The target is a gelsolin-like domain-containing protein from Candidatus Lokiarchaeota archaeon.

Target sequence: MSMLEKQFLLFKIEEENEDFVEIEVEDGPIHMLLDKFFIFIIVDPEEKKIWIWHGENASIRKKFIAAQKAPEIRDNYGVDFKITAIDEGSEPSEFKKLVGL

Starting binder, a nanobody numbered sequentially along its chain: QVQLVESGGGVVQPGRSLRLSCAASGFTLSSYNMGWYRQAPGKQRELVASISSVFDTTYYADSVKGRFTISRDNSKNTMYLQMNSLKPEDTAVYYCAKGILGRSSGIEHVWGQGTQVTVSS

All structures and binding effects described here are computed, and none has been measured.

## Step 1: N33S, T57D and R103K

As for N33S, T57D and R103K, the binder ends up with far weaker predicted binding than the starting design. In that design, binder N33 hydrogen-bonds to the backbone of target M32 and L34, and binder T57 to target H31. Binder R103 pairs backbone to backbone with target E24 and forms a salt bridge with target E26.

The variant cannot be placed reliably on the target, so which interactions fail is unknown. The starting design remains the reference, meaning the best design so far, on which each step builds.

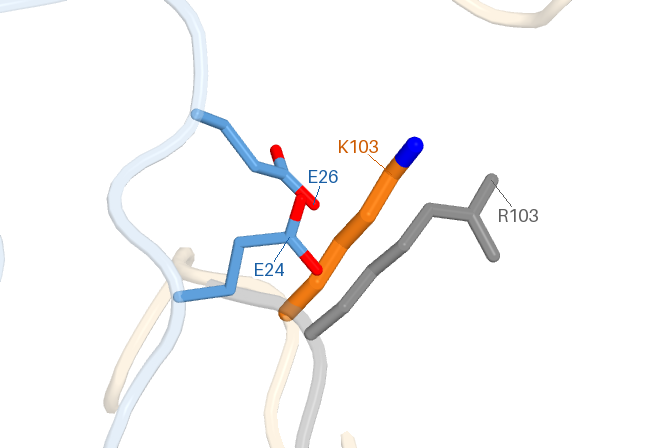
R103K beside target E24 and E26, with the old side chain gray, the new one orange and target residues blue. Only one of the repeated predictions is pictured each time, with dashes for its possible hydrogen bonds; the text counts only contacts that most of the models share.

## Step 2: I51F, S52I and G102Q

Swapped into the reference, I51F, S52I and G102Q severely impair predicted binding. Beforehand, binder S52 rests against target M32, which binder I51 only grazes, and binder G102 lies just within reach of target I23, E24 and L33. Every replacement is larger, so crowding is plausible, but there is no dependable model of the complex to confirm it. The mutations are dropped.

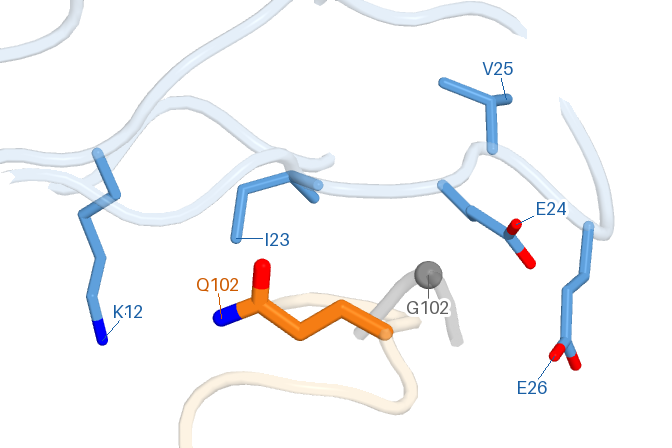
G102Q with target K12 and the stretch from I23 to E26.

## Step 3: S50M, F55N and Y59Q

When S50M, F55N and Y59Q enter the binder, predicted affinity falls steeply. In the reference, binder F55 lies against target H31, L34 and L101, binder Y59 covers target G28, P29 and M32, and binder S50 brushes that methionine. The variant finds no convincing binding position. Trading aromatic rings for polar amides probably removes useful packing surface, although the individual effects cannot be separated. The reference stands.

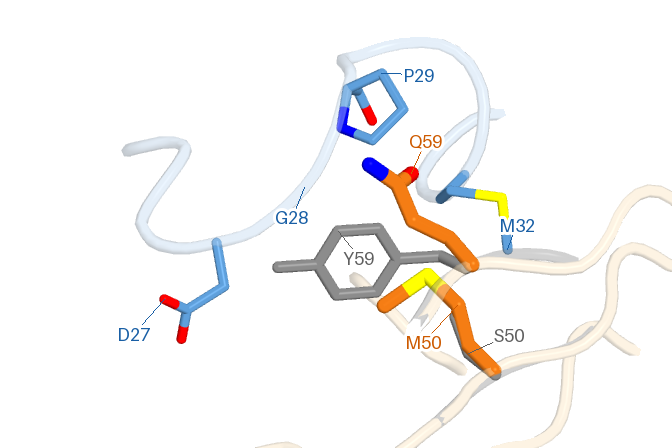
Y59Q and S50M laid onto the reference pose, near target D27, G28, P29 and M32.

## Step 4: S104N and I107K

With S104N and I107K in place, the binder is predicted to outbind the reference. Binder N104 keeps the serine's hydrogen bond to the backbone of target E22, but both mutated positions give up packing against target I23, and K107 has no lasting partner.

New contacts appear elsewhere in CDR3: binder I100 meets target D35, the backbone of binder S105 hydrogen-bonds to target K12, and binder E108 meets target F38. The gain may therefore come from the loop settling differently. Both mutations are carried forward.

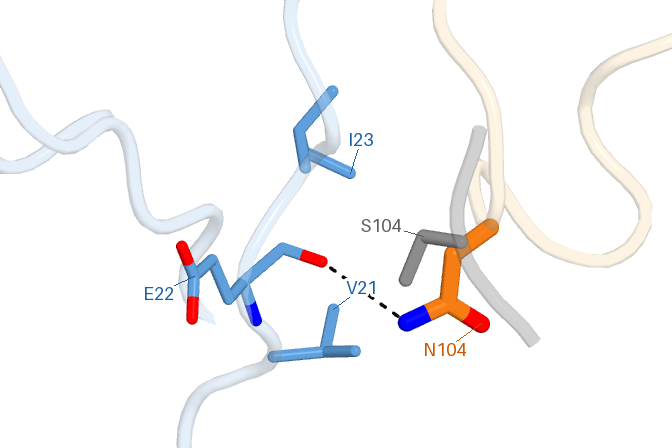
S104N alongside target V21, E22 and I23.

## Step 5: F55Y and G102A

Grafting F55Y and G102A onto the reference greatly loosens its predicted grip. Binder Y55 retains the ring's contacts with target H31, L34 and L101 and adds hydrogen bonds to target W53 and E91. Binder A102, like the glycine, only skims target I23, E24 and L33. These contacts do not explain the loss, and they show that added hydrogen bonds need not mean a better design. The pair is set aside.

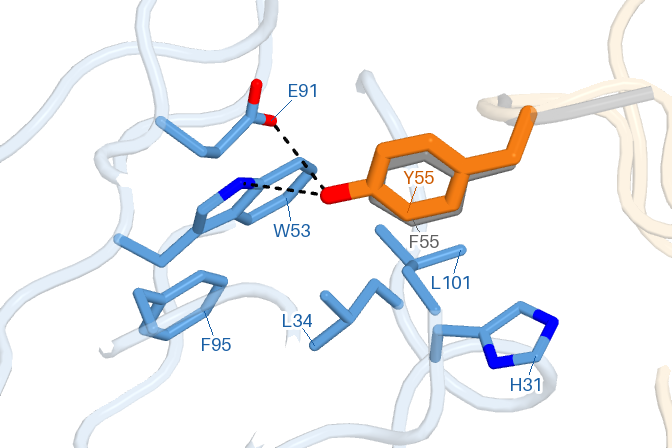
F55Y among target H31, L34, W53, E91, F95 and L101.

## Step 6: S31R and T58R

As for S31R and T58R, the binder ends up binding worse in the prediction. Binder R31 stays in glancing contact with target K36 and F37, as the serine is, and just reaches target N57. Binder R58 loses the threonine's faint contact with target M32. Neither arginine gains a salt bridge, and positive charge near target K36 may be unfavorable. Neither is kept.

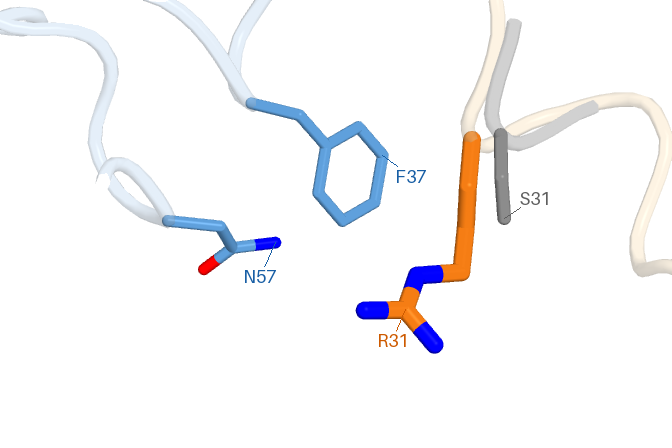
S31R near target F37 and N57.

## Step 7: S31Q and F55E

Introduced into the reference, S31Q and F55E sharply weaken computed binding and leave the bound arrangement uncertain. Binder S31 has only marginal contacts with target K36 and F37 to lose, whereas binder F55 sits against target H31, L34 and L101. A carboxylate would be costly to strip of water beside those leucines, which makes F55E the likelier cause, though it is not tested alone. The reference is unchanged.

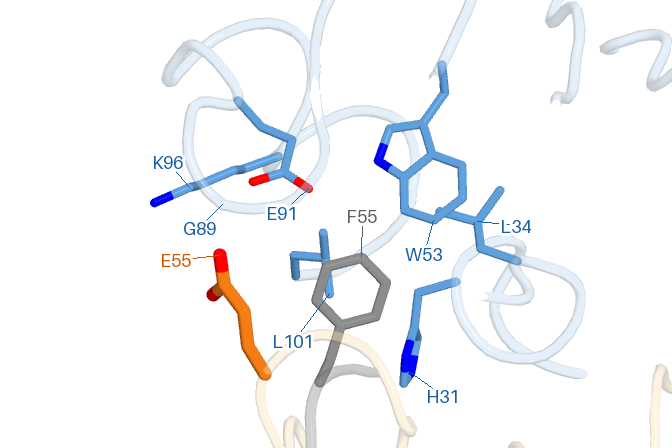
F55E with surrounding target residues, including H31, L34, W53, E91 and L101.

## Step 8: N33A and S50F

When N33A and S50F are put into the binder, expected affinity drops a long way. Alanine cannot reproduce the side-chain hydrogen bonds from binder N33 to the backbone of target M32 and L34. Phenylalanine puts a large ring where binder S50 narrowly reaches target M32. Either could be damaging, and no trustworthy complex emerges to distinguish them. Both are discarded.

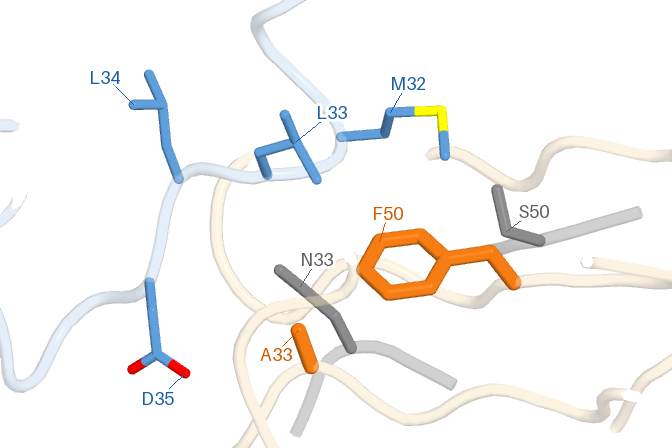
N33A and S50F beside target M32, L33, L34 and D35.

## Step 9: T57A, N104G and E108Y

With T57A, N104G and E108Y in place, the binder is predicted to fall far short of the reference. Each mutation replaces a residue with a polar partner: binder T57 hydrogen-bonds to target H31, binder N104 to the backbone of target E22, and binder E108 forms a salt bridge with target K12 while leaning on target F38. Their combined loss could account for the result, though the variant's placement is unresolved. The reference stays.

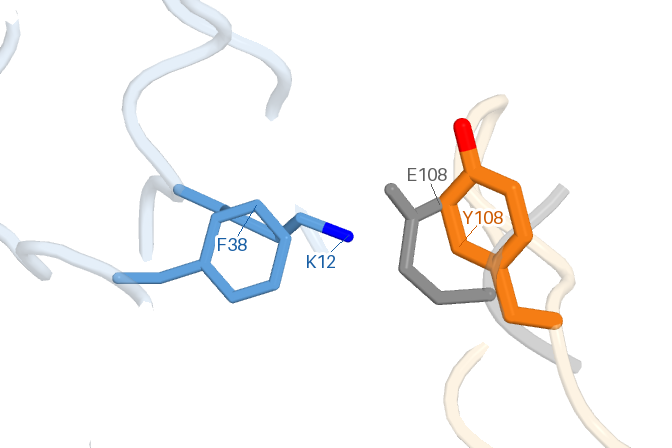
E108Y next to target K12 and F38.

## Step 10: I100P, L101P and R103P

Grafting I100P, L101P and R103P onto the reference badly weakens its modelled hold. Binder P100 loses the isoleucine's packing against target K12, D35, F38 and F40. Binder P103 still touches target E26 but, lacking both charge and an amide hydrogen, makes neither the salt bridge to it nor the backbone bond to target E24.

The contacts of binder S105 with target K12 and binder E108 with target F38 also vanish, suggesting a distorted CDR3. New packing, including binder P101 against target M32 and L33, does not compensate, and the prolines are dropped.

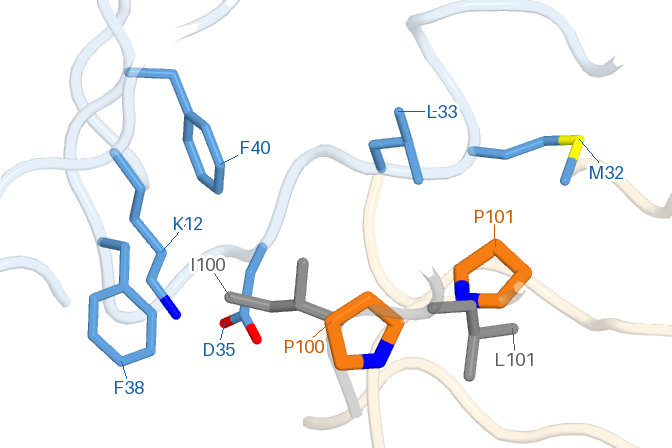
I100P and L101P with target K12, M32, L33, D35, F38 and F40.

## Step 11: S31D, S53G and G102A

As for S31D, S53G and G102A, the binder ends up with better predicted binding. Binder D31 turns glancing contacts into a salt bridge with target K36 and packing against target F37. Binder G53 comes just within reach of that lysine, and binder A102 now settles against target L33.

Charge complementarity is an attractive explanation, consistent with the setback involving arginine in step 6, but no mutation is isolated. G102A also features in the loss at step 5, so its company evidently matters. All three join the reference.

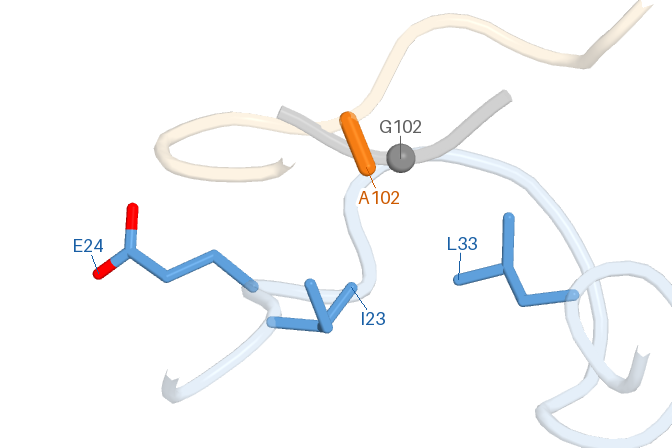
G102A near target I23, E24 and L33.

## Step 12: S52I, F55V and A102Y

Swapped into the reference, S52I, F55V and A102Y heavily impair predicted binding, with no reliable fit to the target. Binder S52 and A102 already touch target M32 and L33, respectively, so larger side chains may have nowhere to go, as suspected in step 2. Valine also offers less reach than binder F55 toward target H31, L34 and L101. None of the mutations is retained.

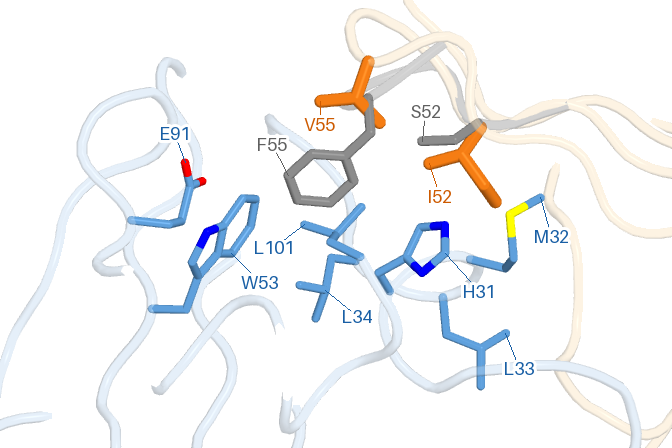
F55V and S52I laid onto the reference pose, with target H31 to L34, W53, E91 and L101.

## Step 13: N33V

When N33V alone goes into the binder, predicted affinity falls sharply. Valine touches target M32, but the asparagine's hydrogen bonds to the backbone of target M32 and L34 are gone. Here the loss belongs to a single position. The likely reason is that backbone groups covered by a binder need polar partners in place of water, which a hydrocarbon cannot supply. The reference keeps N33.

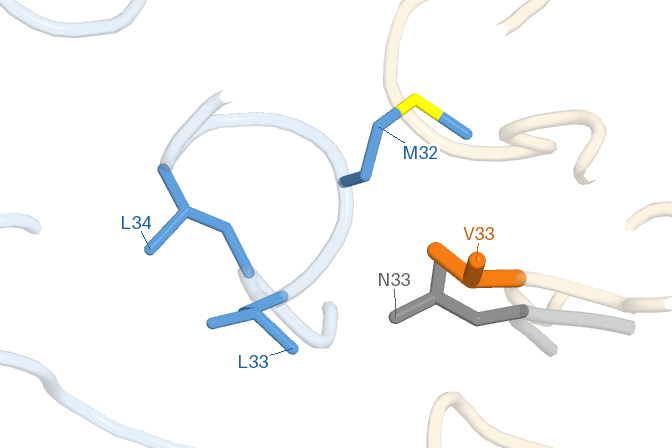
N33V against target M32, L33 and L34.

## Step 14: R103Y

With R103Y in place, the binder is predicted to underperform the reference. Binder R103 forms salt bridges with target E24 and E26 at this stage. Tyrosine lies against both glutamates but offers no countercharge, and binder Y59 also loses contact with target D27. Packing alone seems a poor substitute for ion pairing at this acidic patch, and the arginine stays.

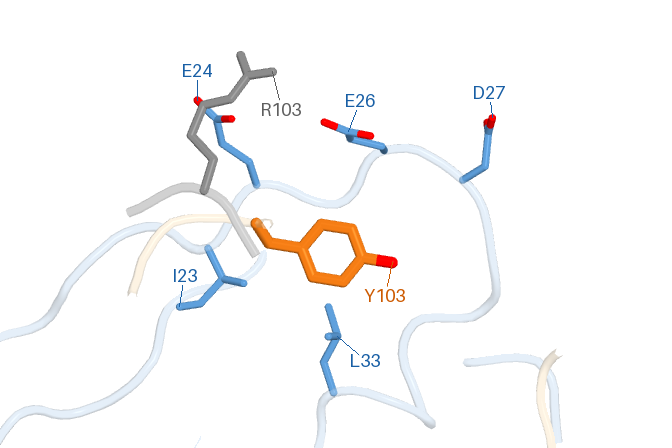
R103Y with target I23, E24, E26, D27 and L33.

## Step 15: N33S, S50R and S105D

Grafting N33S, S50R and S105D onto the reference loosens its predicted grip. Binder R50 gains a salt bridge with target E26 and packs against target M32, while binder framework residues Y37 and L47 also reach that glutamate. However, binder S33 keeps the backbone hydrogen bond to target M32 while losing that to L34, and binder D105 gives up light contacts with target K12, E14 and I23.

The incomplete bonding at binder position 33 may outweigh the gains, in keeping with step 13, though the other mutations could contribute. The reference is retained.

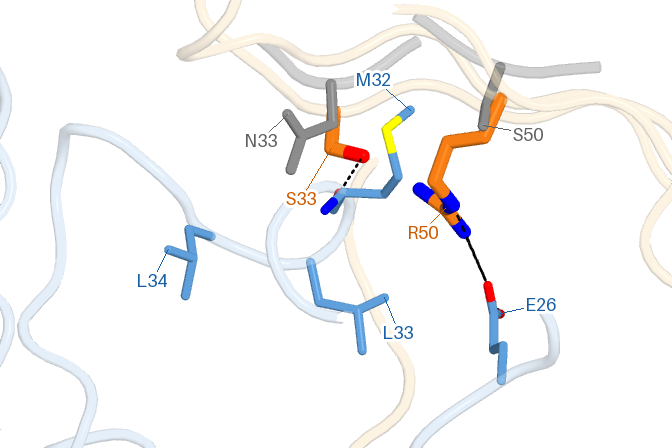
N33S and S50R near target E26, M32, L33 and L34.

## Step 16: Y32N

As for Y32N, the binder comes out with stronger predicted binding. Binder Y32 rests on target F37, whereas the smaller asparagine hardly reaches it. The improvement belongs to this mutation alone, yet the contacts do not explain it. An aromatic contact at an interface is evidently not always worth preserving. N32 becomes part of the reference.

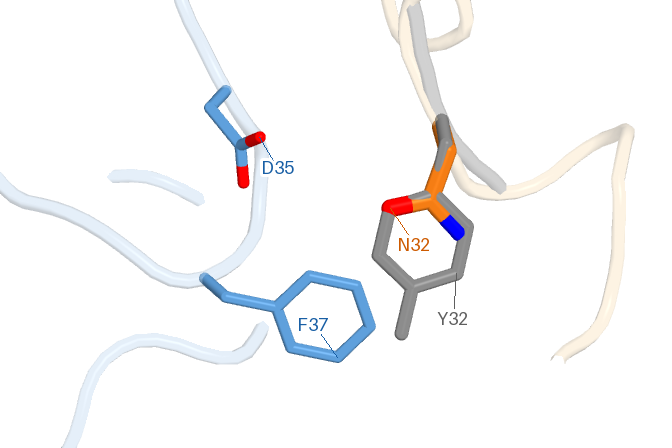
Y32N beside target D35 and F37.

## Step 17: F55Y and S105A

Introduced into the reference, F55Y and S105A leave predicted binding about the same. Binder Y55 again hydrogen-bonds to target W53 and E91, and it keeps target H31 and L101 as neighbors while losing its packing against L34. Binder position 105 exchanges a faint contact with target I23 for one with K12.

Gains and losses may cancel. Since A102 is present here too, the large loss in step 5 appears to depend on the surrounding sequence. Neither mutation is adopted.

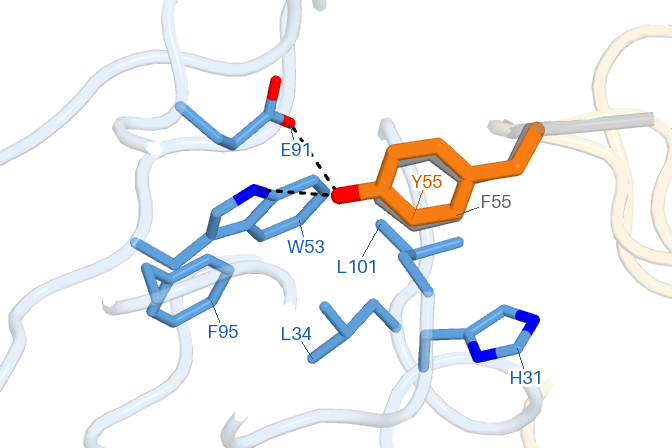
F55Y surrounded by target H31, L34, W53, E91, F95 and L101.

## Step 18: N32V, T57Y and I100A

When N32V, T57Y and I100A enter the binder, computed affinity falls far below that of the reference, and no credible bound arrangement is found. Binder N32 only grazes target F37, but binder T57 both touches and hydrogen-bonds to target H31, and binder I100 nestles among target K12, D35, F38 and F40. Tyrosine may crowd the histidine and alanine may leave a gap, although their shares are unknown. The mutations are dropped.

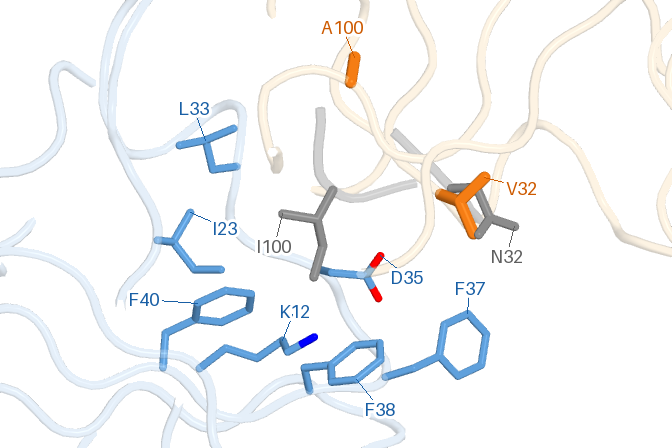
I100A and N32V laid onto the reference pose, with target residues including K12, D35, F37, F38 and F40.

## What the target asks of a binder

The best design carries S31D, Y32N, S53G, G102A, S104N and I107K. It is predicted to bind far better than the starting design, with a confidently modelled interface.

Its sequence is: QVQLVESGGGVVQPGRSLRLSCAASGFTLSDNNMGWYRQAPGKQRELVASISGVFDTTYYADSVKGRFTISRDNSKNTMYLQMNSLKPEDTAVYYCAKGILARNSGKEHVWGQGTQVTVSS

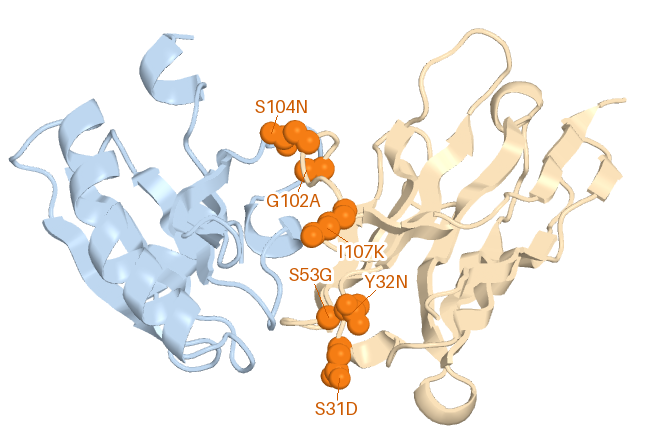
The final complex, with the target pale blue, the binder pale orange and side chains that differ from the start as orange spheres.

The predictions favor a binder that meets the target's H31 to L34 stretch with both hydrogen bonds and packing. Asparagine at binder position 33, bonding to the target backbone, is the clearest preference. Around it, the favored binder keeps a small S52 against target M32, T57 on target H31, and aromatic rings at positions 55 and 59. Binder I100 supplies hydrophobic bulk against target F38 and F40. Apart from N33, these preferences rest on combined mutations, and binder V54, which contacts target D35, K36, W53 and E88, is untested.

The predictions also favor matched charges: binder R103 against target E26, binder D31 against target K36, and binder E108 against target K12, with only R103 tested alone. Binder N104 adds hydrogen bonds to the backbone of target E22 and E24, and asparagine is preferred to tyrosine at binder position 32.

Designs fare poorly in the predictions when they carry bulky residues at binder positions 50, 52 or 102, lose the ring at 55, give up the charge at 103, or fill CDR3 with prolines. Additional contacts alone are an unreliable guide to better predicted binding.